The starting design was an antibody Fv set against a ferric uptake regulator family protein from Acinetobacter. All structures and binding outcomes here were computed, with outcomes estimated from predicted interface scores, and none was measured.

Target: MYRFYLFEKALNILLELGYFILLNNEKQQQSIQQLIVDILDENLEGLAVDQLYIQLNLIKSCSLASVYRILSEMRRLGVVRKTEFARQKAVYTMSKQKLKCSVSDAYSNEVLPCSNQELIMDFEQLFDKYKNEFSGIDIVLYKK

Starting Fv, numbered sequentially along each chain: VH: QVQLVQSGAEVKKPGASVKVSCKASGYTPDIPLIHWVRQAPGQGLEYMGWIDPNSPTTNYAQKFQGRVTMTRDTSISTVYMEVRRLRSDDTAVYYCATLTADDQVWGQGTLVTVSS VL: DIVMTQSPSSLSASVGDRVTITCRASQNIGKRLHWYQHEPGKAPKLLIYAASYLEGGVTSRFSGSGSGTDFTLTISTLQPEDFATYYCLQARSLILTFGGGTKVDIK

A model of the two together, with the target as the first chain:
């Protein structure tokens, strides 16, 4: 029973990742998010939002407000990481975190990394089938 | 309708300067980067640089560093491109353009003739 | 500045021919390359952006491919309205660079 529930939760998490926007959006919107990924992959040290905005707008028009909004969503999904500095602009980099699995214990209110290697491998194998549609996955397992 | 309208043709002597205007209309909410491109007679397209009408940011191609200045007047949605110390090989049609997918617009071009 | 080497500089072809034009970048530009068509007396027209995406309203006879340093524009079946000069434009650096152009003449 819990295996079926976890599988459905994993699929729903995949469907709730921001890349449903990519599946249902016009090609134009998908191209903008992909262009941001391409730009950040070519700038491993990171880019500030204004630098990213300029590089993106050399290819395809996108307002600064939209760039902030898209980056915020990509950050929430774990696709990018924001690094803040005391005396310089924050920079964004591609996150290397592709799959994150956590176990939530309702009685202790603790959230711990999943230690079940077989389960992690099953999730990785499942996610690999959809990696062309989605960039990453966060999974929360609820302990009985 | 979005459009870019440039100032009229100019005739200049070597050593003078020229300032070409480019008025952007119909853009909401923001005007995209404005690029400047020129074409000398019988030559290909030559990229000069860009200005962001929404910030003080500019970038110039290496060939034009030190001779070209791009400025903006946001109150009238206009950018300017100035070439100083003109030479006869600066004779060209100068274009302003938005060079982005889906909303690419070119100005009508401004012929600048440099002759003694 | 990134140098774009475009070839050939000119070619002659007949209506119905498949035409291939290439651009080579002096350094890796990823897929940040655009293709333009320029007819005398008209503004340049964007055909392909980001190496392979077809601009809206452009006939599917045009296609683009490549990444890194080598890029190709293909016209699958040349039509009378297609003879023009074609330019590539790299948008990887903050300073864009045109190729030298390829003039396509009808035989």
């Amino acid at each position: 029973m819990y295996r079926f529930y976890l599988f459905e939760k994993a699929l729903n998490i995949l469907l709730e990742l921001g890349y449903f926007i990519l599946l249902n959006n016009e090609k134009q919107q998908q191209s903008i998010q992909q262009l941001i990924v391409d730009i950040l992959d070519e700038n491993l040290e990171g880019l500030a939002v204004d630098q990213l905005y300029i590089q993106l707008n050399l290819i395809k028009s996108c307002s600064l407000a939209s760039v902030y909004r898209i980056l915020s969503e990509m950050r929430r999904l774990g696709v990018v990481r924001k690094t803040e500095f005391a005396r310089q602009k924050a920079v964004y980099t591609m996150s290397k975190q592709k799959l994150k699995c956590s176990v939530s214990d309702a009685y202790s209110n603790e959230v711990l990394p999943c230690s079940n290697q077989e389960l992690i491998m099953d999730f990785e194998q499942l996610f690999d089938k959809y990696k062309n549609e989605f960039s990453g996955i966060d999974i929360v397992l609820y302990k009985k | 309708q979005v459009q870019l309208v440039q100032s009229g043709a100019e005739v200049k002597k070597p050593g003078a300067s020229v300032k070409v205007s480019c008025k952007a209309s119909g853009y909401t909410p923001d005007i995209p980067l404005i690029h400047w491109v020129r074409q000398a007679p019988g030559q290909g397209l030559e990229y000069m640089g860009w200005i962001d009408p929404n910030s003080p940011t500019t970038n110039y191609a290496q060939k034009f560093q030190g001779r070209v200045t791009m400025t903006r007047d946001t109150s009238i949605s206009t950018v300017y491109m100035e070439v100083r110390r003109l030479r006869s090989d600066d004779t060209a049609v100068y274009y302003c353009a938005t060079l982005t997918a889906d909303d690419q617009v070119w100005g009508q071009g401004t012929l600048v003739t440099v002759s003694s | 500045d990134i140098v774009m080497t475009q070839s050939p500089s000119s070619l002659s072809a007949s209506v119905g021919d498949r035409v291939t034009i290439t651009c080579r970048a002096s350094q890796n530009i990823g897929k940040r390359l655009h293709w333009y068509q320029h007819e005398p007396g008209k503004a340049p027209k964007l055909l392909i952006y980001a190496a392979s995406y077809l601009e809206g309203g452009v006939t599917s006879r045009f296609s683009g491919s490549g990444s890194g340093t080598d890029f190709t524009l293909t016209i699958s079946t040349l039509q009378p309205e297609d003879f023009a000069t074609y330019y590539c434009l790299q948008a990887r650096s903050l300073i864009l660079t045109f190729g030298g152009g390829t003039k396509v003449d009808i035989k």

The Fv sat over the end of a target helix. VH L33 and W50 and VL A91 and L96 gathered around target L58, while VL H34 hydrogen-bonded to its backbone. CDR-H3 ran along target I59 to S61, with VH D102 forming a salt bridge to K60. VL R32 and R92 both paired with target E42 in a nearby loop.

## Design 1: CDR-L3

The VL edits A91L, R92Y and L94R were predicted to be severely damaging. A91 had rested against target L58, R92 had paired with E42, and L94 had only grazed I54 and L58. No reliable pose emerged, so crowding near L58 and loss of the salt bridge remained possible explanations only.

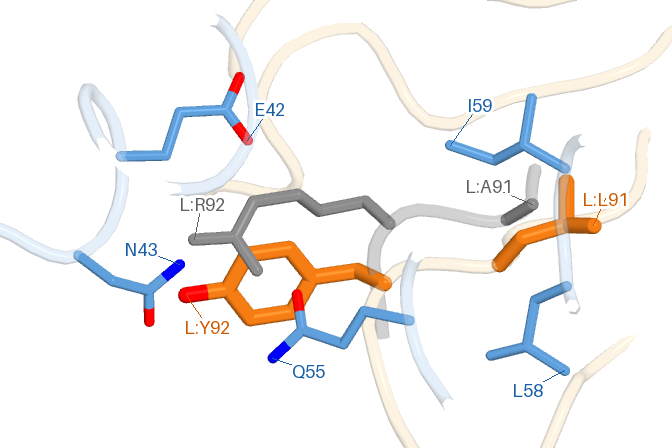
VL R92Y and A91L near target E42, Q55 and L58, with old side chains gray, new ones orange and target residues blue. Only one of the repeated predictions is pictured each time, with dashes for its possible hydrogen bonds; only those that persist from model to model count as bonds in the text.

## Design 2: CDR-H1 and the VL framework

VH H35F with VL Y49Q was far inferior by the score. The histidine had only brushed target L58, and the tyrosine S31 and K60. The variant could not be placed with confidence, and such light contacts did not explain the drop.

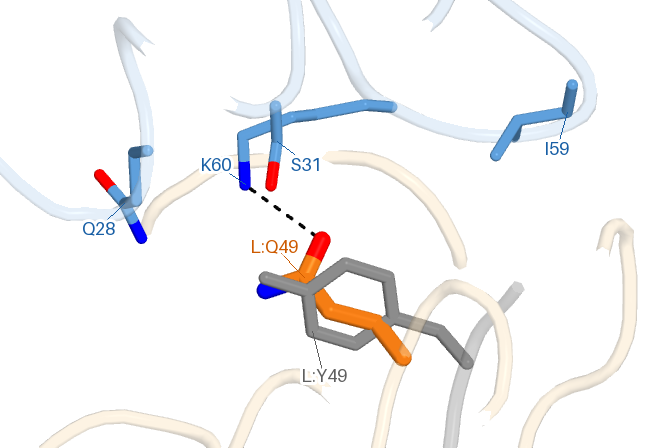
VL Y49Q with target S31, I59 and K60.

## Design 3: CDR-H2 and CDR-H3

The VH pair W50L and D102Q was predicted to be tolerated, scoring about level with the baseline. The smaller leucine gave up the tryptophan's packing on target I54 and L58, and the neutral glutamine lost the salt bridge to K60. VL L94 settled against L58, perhaps compensating. Neither lost interaction seemed essential in this pose, but the edits were not kept.

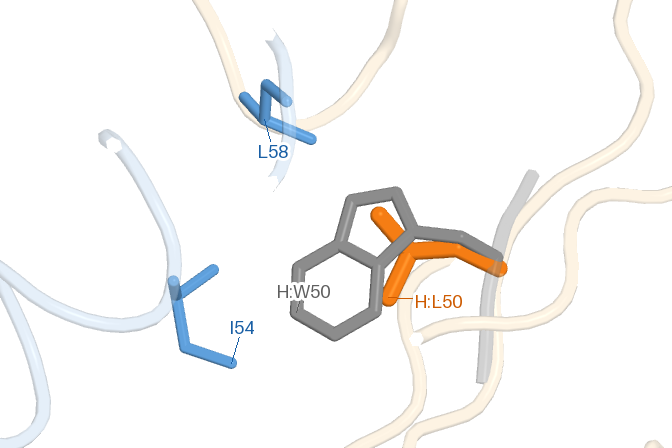
VH W50L beside target I54 and L58.

## Design 4: CDR-H2 and CDR-L1

VH D52P with VL H34W was superior by the score and became the baseline. The aspartate had scarcely reached target Y53, and the proline made no lasting contact. VL W34 traded the histidine's backbone hydrogen bond for packing on both target L58 and I59, a plausible fit of a broad ring to aliphatic side chains.

The pose shifted, bringing VH L33 and W50 onto target Y53 and VH H35 onto I54. VH W50 left L58, and VH A101 lost its backbone bond to I59. The gain could not be assigned to either edit alone.

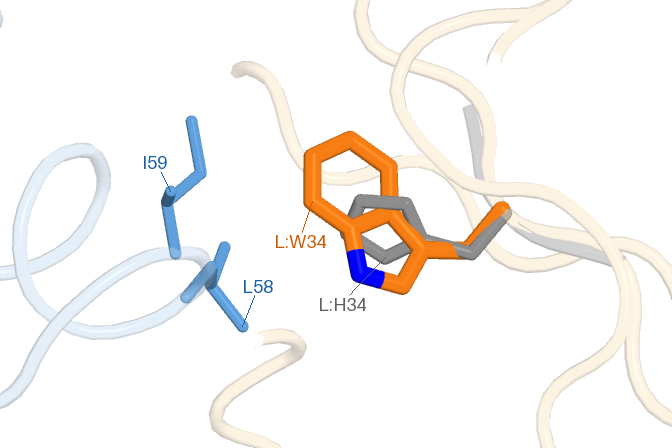
VL H34W at target L58 and I59, with the old binder laid onto the new pose.

## Design 5: CDR-H2 and CDR-L1

Combining VH P52D with VL R32Q was predicted to be highly damaging. The first edit restored the aspartate, and the second shortened and neutralized a side chain that had packed against and hydrogen-bonded to target Q55. Without a dependable pose, there were no new contacts to show which mattered.

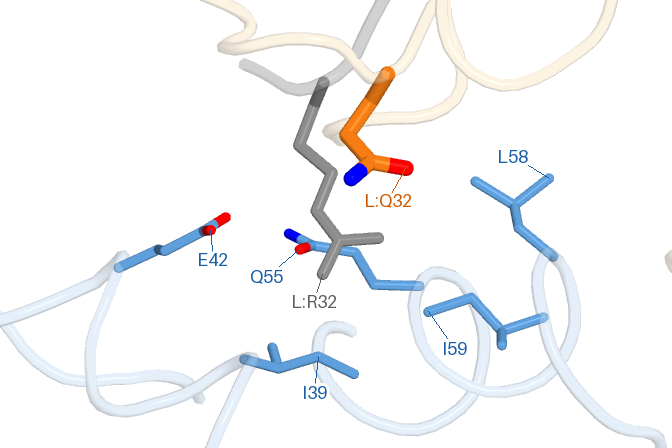
VL R32Q with target I39, E42 and Q55.

## Design 6: CDR-L3

By the score, VL L94M with L96Y was greatly inferior. L94 had lain against target D50 and Q51, and L96 against L58. The modelling gave no convincing arrangement, though a larger, more polar tyrosine may have fitted poorly beside L58.

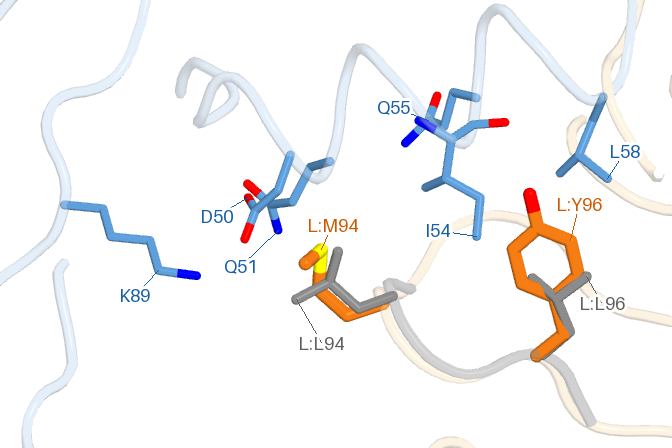
VL L94M and L96Y laid onto the earlier pose, near target D50, Q51 and L58.

## Design 7: CDR-H3 and CDR-L1

VH L99P with VL R32Q was predicted to be strongly advantageous, and both edits entered the baseline. The leucine had hardly touched target L58, whereas the proline packed along N57 through S61 in a shifted pose. Its compact ring and restricted backbone may have let CDR-H3 fit closely around the helix end. VL Q32 still bonded to and packed on target Q55, and added a hydrogen bond to N43 and packing on L47.

VH H35 moved from target I54 to L58 and took over the bond to the N57 backbone from VH T100, while VH Q104 bonded to the L58 backbone. Since R32Q had also appeared in design 5, its effect apparently depended on the accompanying residues.

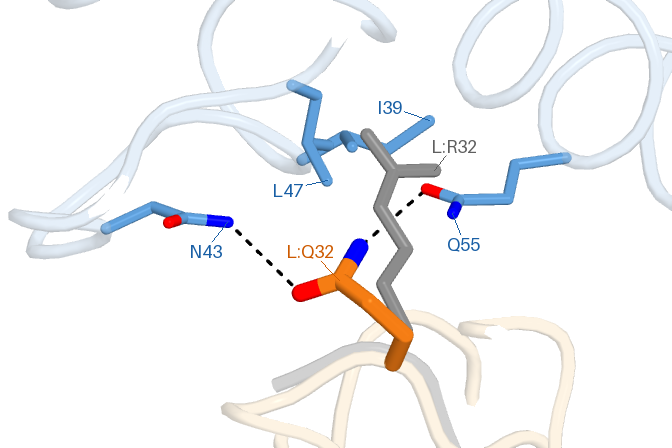
VL R32Q among target N43, L47 and Q55, with the old binder laid onto the new pose.

## Design 8: CDR-H1 and CDR-H3

The VH edits L33V, T100E and Q104W made a design far inferior by the score. The shorter valine kept target N57 but no longer reached Y53 or I54. Position 100 stayed peripheral, and W104 retained the bond to the L58 backbone while adding packing there. VL A91 gained packing on target Q55, but VH H35 lost its hold on N57 and L58, and VH P52 left target Y53. This looser VH fit probably outweighed the gains.

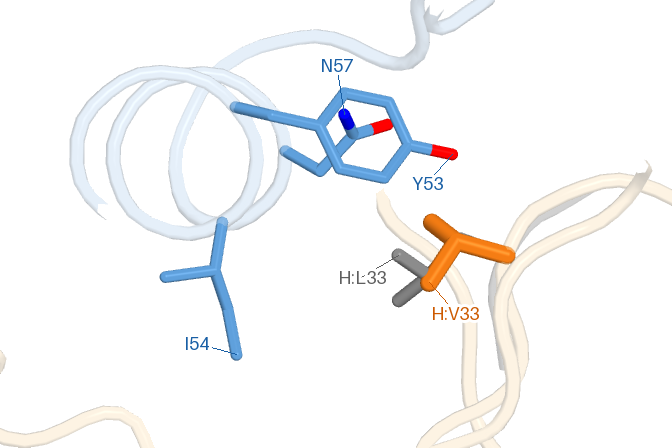
VH L33V next to target Y53, I54 and N57.

## Design 9: CDR-H3, CDR-L1 and CDR-L2

VH T100S with VL K31Y and E55Q was predicted to be advantageous, and all three were carried forward. At VL 31, the lysine's hydrogen bond to the target D41 backbone gave way to tyrosine packing on E42. The other two positions only skimmed target I59 before and after. The ring may have covered the loop better, and E55Q removed a negative charge near a partly acidic surface, but neither effect was isolated.

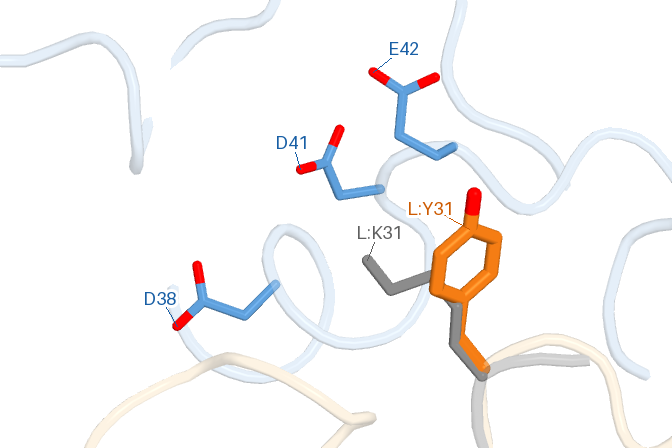
VL K31Y with target D38, D41 and E42.

## Design 10: CDR-L1 and CDR-L3

VL Y31I, A91P and R92L together were inferior by the score. I31 packed on target D41 instead of E42, and P91 kept the contacts with Q55 while adding L58. Target I39 passed from VL A50 to W34. The clearest loss was at VL 92, where arginine had formed a salt bridge with target E45, bonded to the G46 backbone and packed on L47. Leucine kept only the main-chain bond to Q51, suggesting that this acidic loop suited a long, positive side chain.

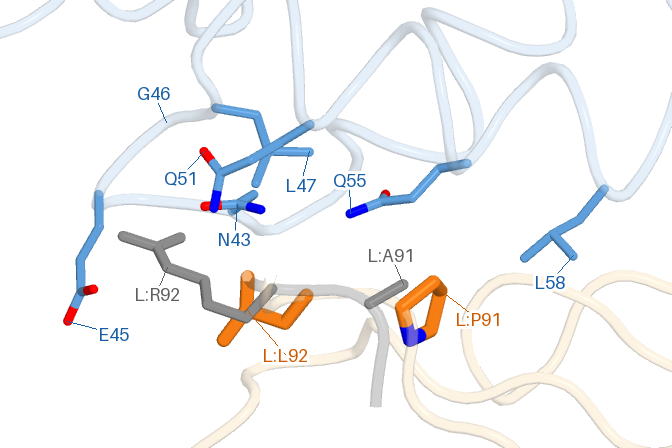
VL R92L and A91P near target E45, G46, L47 and Q55.

## Design 11: CDR-H3 and the VL framework

The prediction for VH S100N with VL Y49F was that it would be damaging. Phenylalanine preserved the packing on target L35, D38 and I59 but lacked the hydroxyl that had bonded to D38. VH N100 lost the serine's faint touch on I59. The missing hydroxyl seemed the likelier cause, and a new bond from VL R92 to target Q51 did not make up the difference.

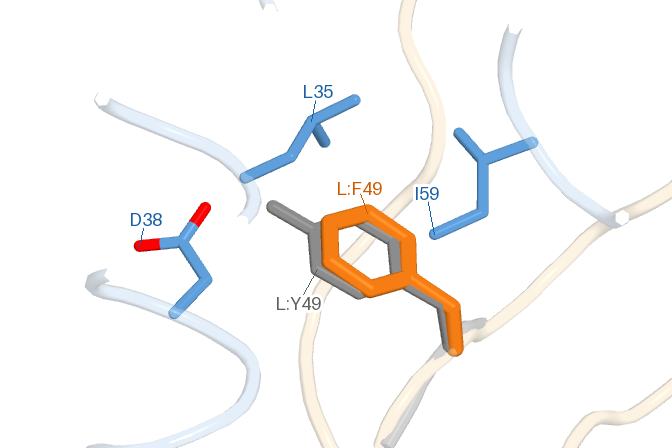
VL Y49F against target L35, D38 and I59.

## Design 12: CDR-H3, CDR-L1 and CDR-L2

VH P99L with VL Q32R and Y53R was predicted to be very damaging. The first two edits undid design 7, and the pose shifted again. L99 merely grazed target L58, R32 held Q55 but not N43 or L47, and VH H35 slipped back to I54. VL Y53 had packed on target D38 and D41 and hydrogen-bonded to D41, whereas the arginine found no stable partner. This supported the value of the P99 and Q32 pair, though the third edit blurred the comparison.

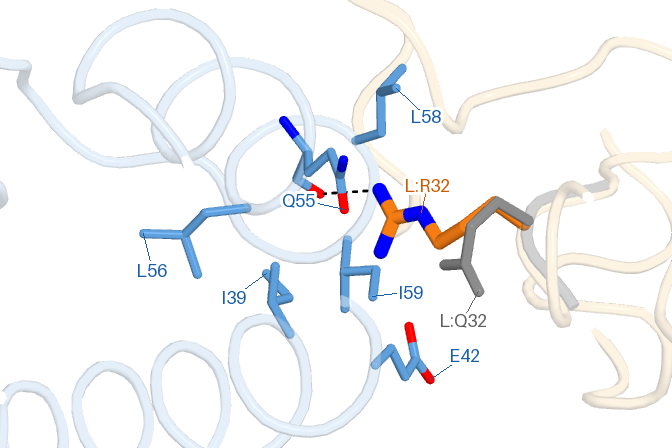
VL Q32R near target Q55, L58 and I59, with the old binder laid onto the new pose.

## Design 13: CDR-L2 and CDR-L3

With VL Y53N and L96S, the design was inferior by the score. Asparagine still touched target D38 but lost D41, while serine gave up the leucine's packing on I54 and L58. Three other contacts faded: VH P52 on target Y53, VL Q32 on L47 and VL A50 on I39. Both smaller, polar replacements probably left too little surface against the target.

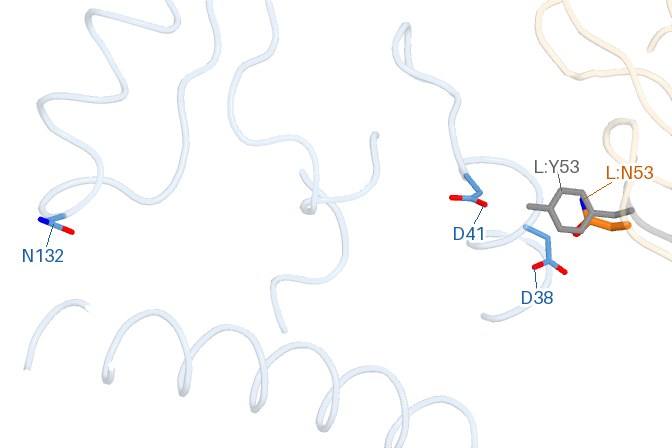
VL Y53N beside target D38 and D41.

## Design 14: CDR-H2 and CDR-L2

VH P52D with VL Y53R was predicted to be damaging. The aspartate kept the packing on target Y53 and added a hydrogen bond, and the arginine formed salt bridges with D38 and D41. However, it lost the tyrosine's packing on D41. VH L33 also left target I54, VH W50 left Y53, and VL A50 left I39. Exposed salt bridges compete with water, and these may not have repaid the lost packing.

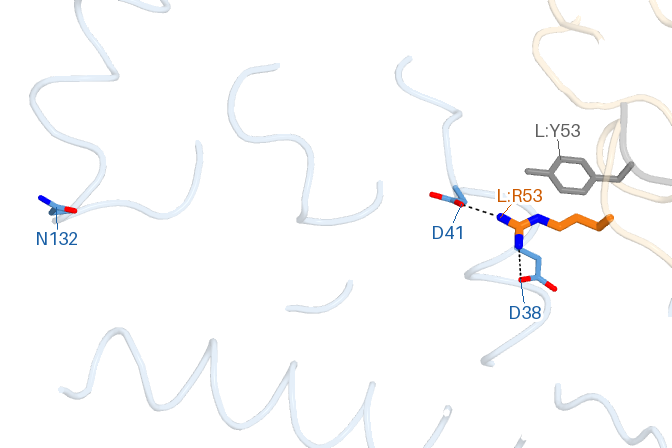
VL Y53R with target D38 and D41.

## What the predictions favored

Design 9 was the best overall, far superior to the start by the score and with a confidently modelled interface. It carried VH D52P, L99P and T100S, and VL K31Y, R32Q, H34W and E55Q.

Its sequence: VH: QVQLVQSGAEVKKPGASVKVSCKASGYTPDIPLIHWVRQAPGQGLEYMGWIPPNSPTTNYAQKFQGRVTMTRDTSISTVYMEVRRLRSDDTAVYYCATPSADDQVWGQGTLVTVSS VL: DIVMTQSPSSLSASVGDRVTITCRASQNIGYQLWWYQHEPGKAPKLLIYAASYLQGGVTSRFSGSGSGTDFTLTISTLQPEDFATYYCLQARSLILTFGGGTKVDIK

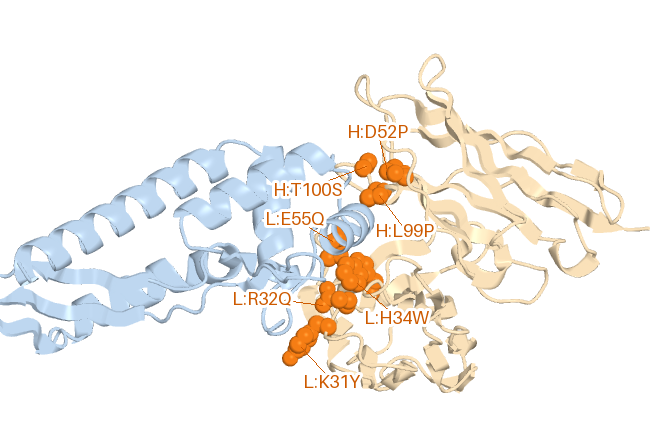
The whole final complex, with the target pale blue, the binder pale orange and side chains that differ from the start as orange spheres.

The predictions favored close nonpolar packing around target L58 and I59, supplied by VH P99 and VL W34, L46, L89 and L96. Hydrogen bonds from VH H35 and Q104 held the backbone at the helix end, while VH L33, W50 and P52 covered target Y53 and I54.

On the polar flank, they favored glutamine at VL 32 for target N43 and Q55, in company with VH P99, and arginine at VL 92 for E45. Tyrosines at VL 31, 49 and 53 lay against target D38, D41 and E42, the latter two tyrosines combining packing with hydrogen bonds.

Because edits always came in groups, the cautions for single positions remained inferences. The predictions argued against shortening VH L33, replacing VL L96 with serine or tyrosine, and removing the VL Y49 hydroxyl or the VL R92 charge. They also argued against trading the ring of VL Y53 for a positive charge, even opposite two aspartates.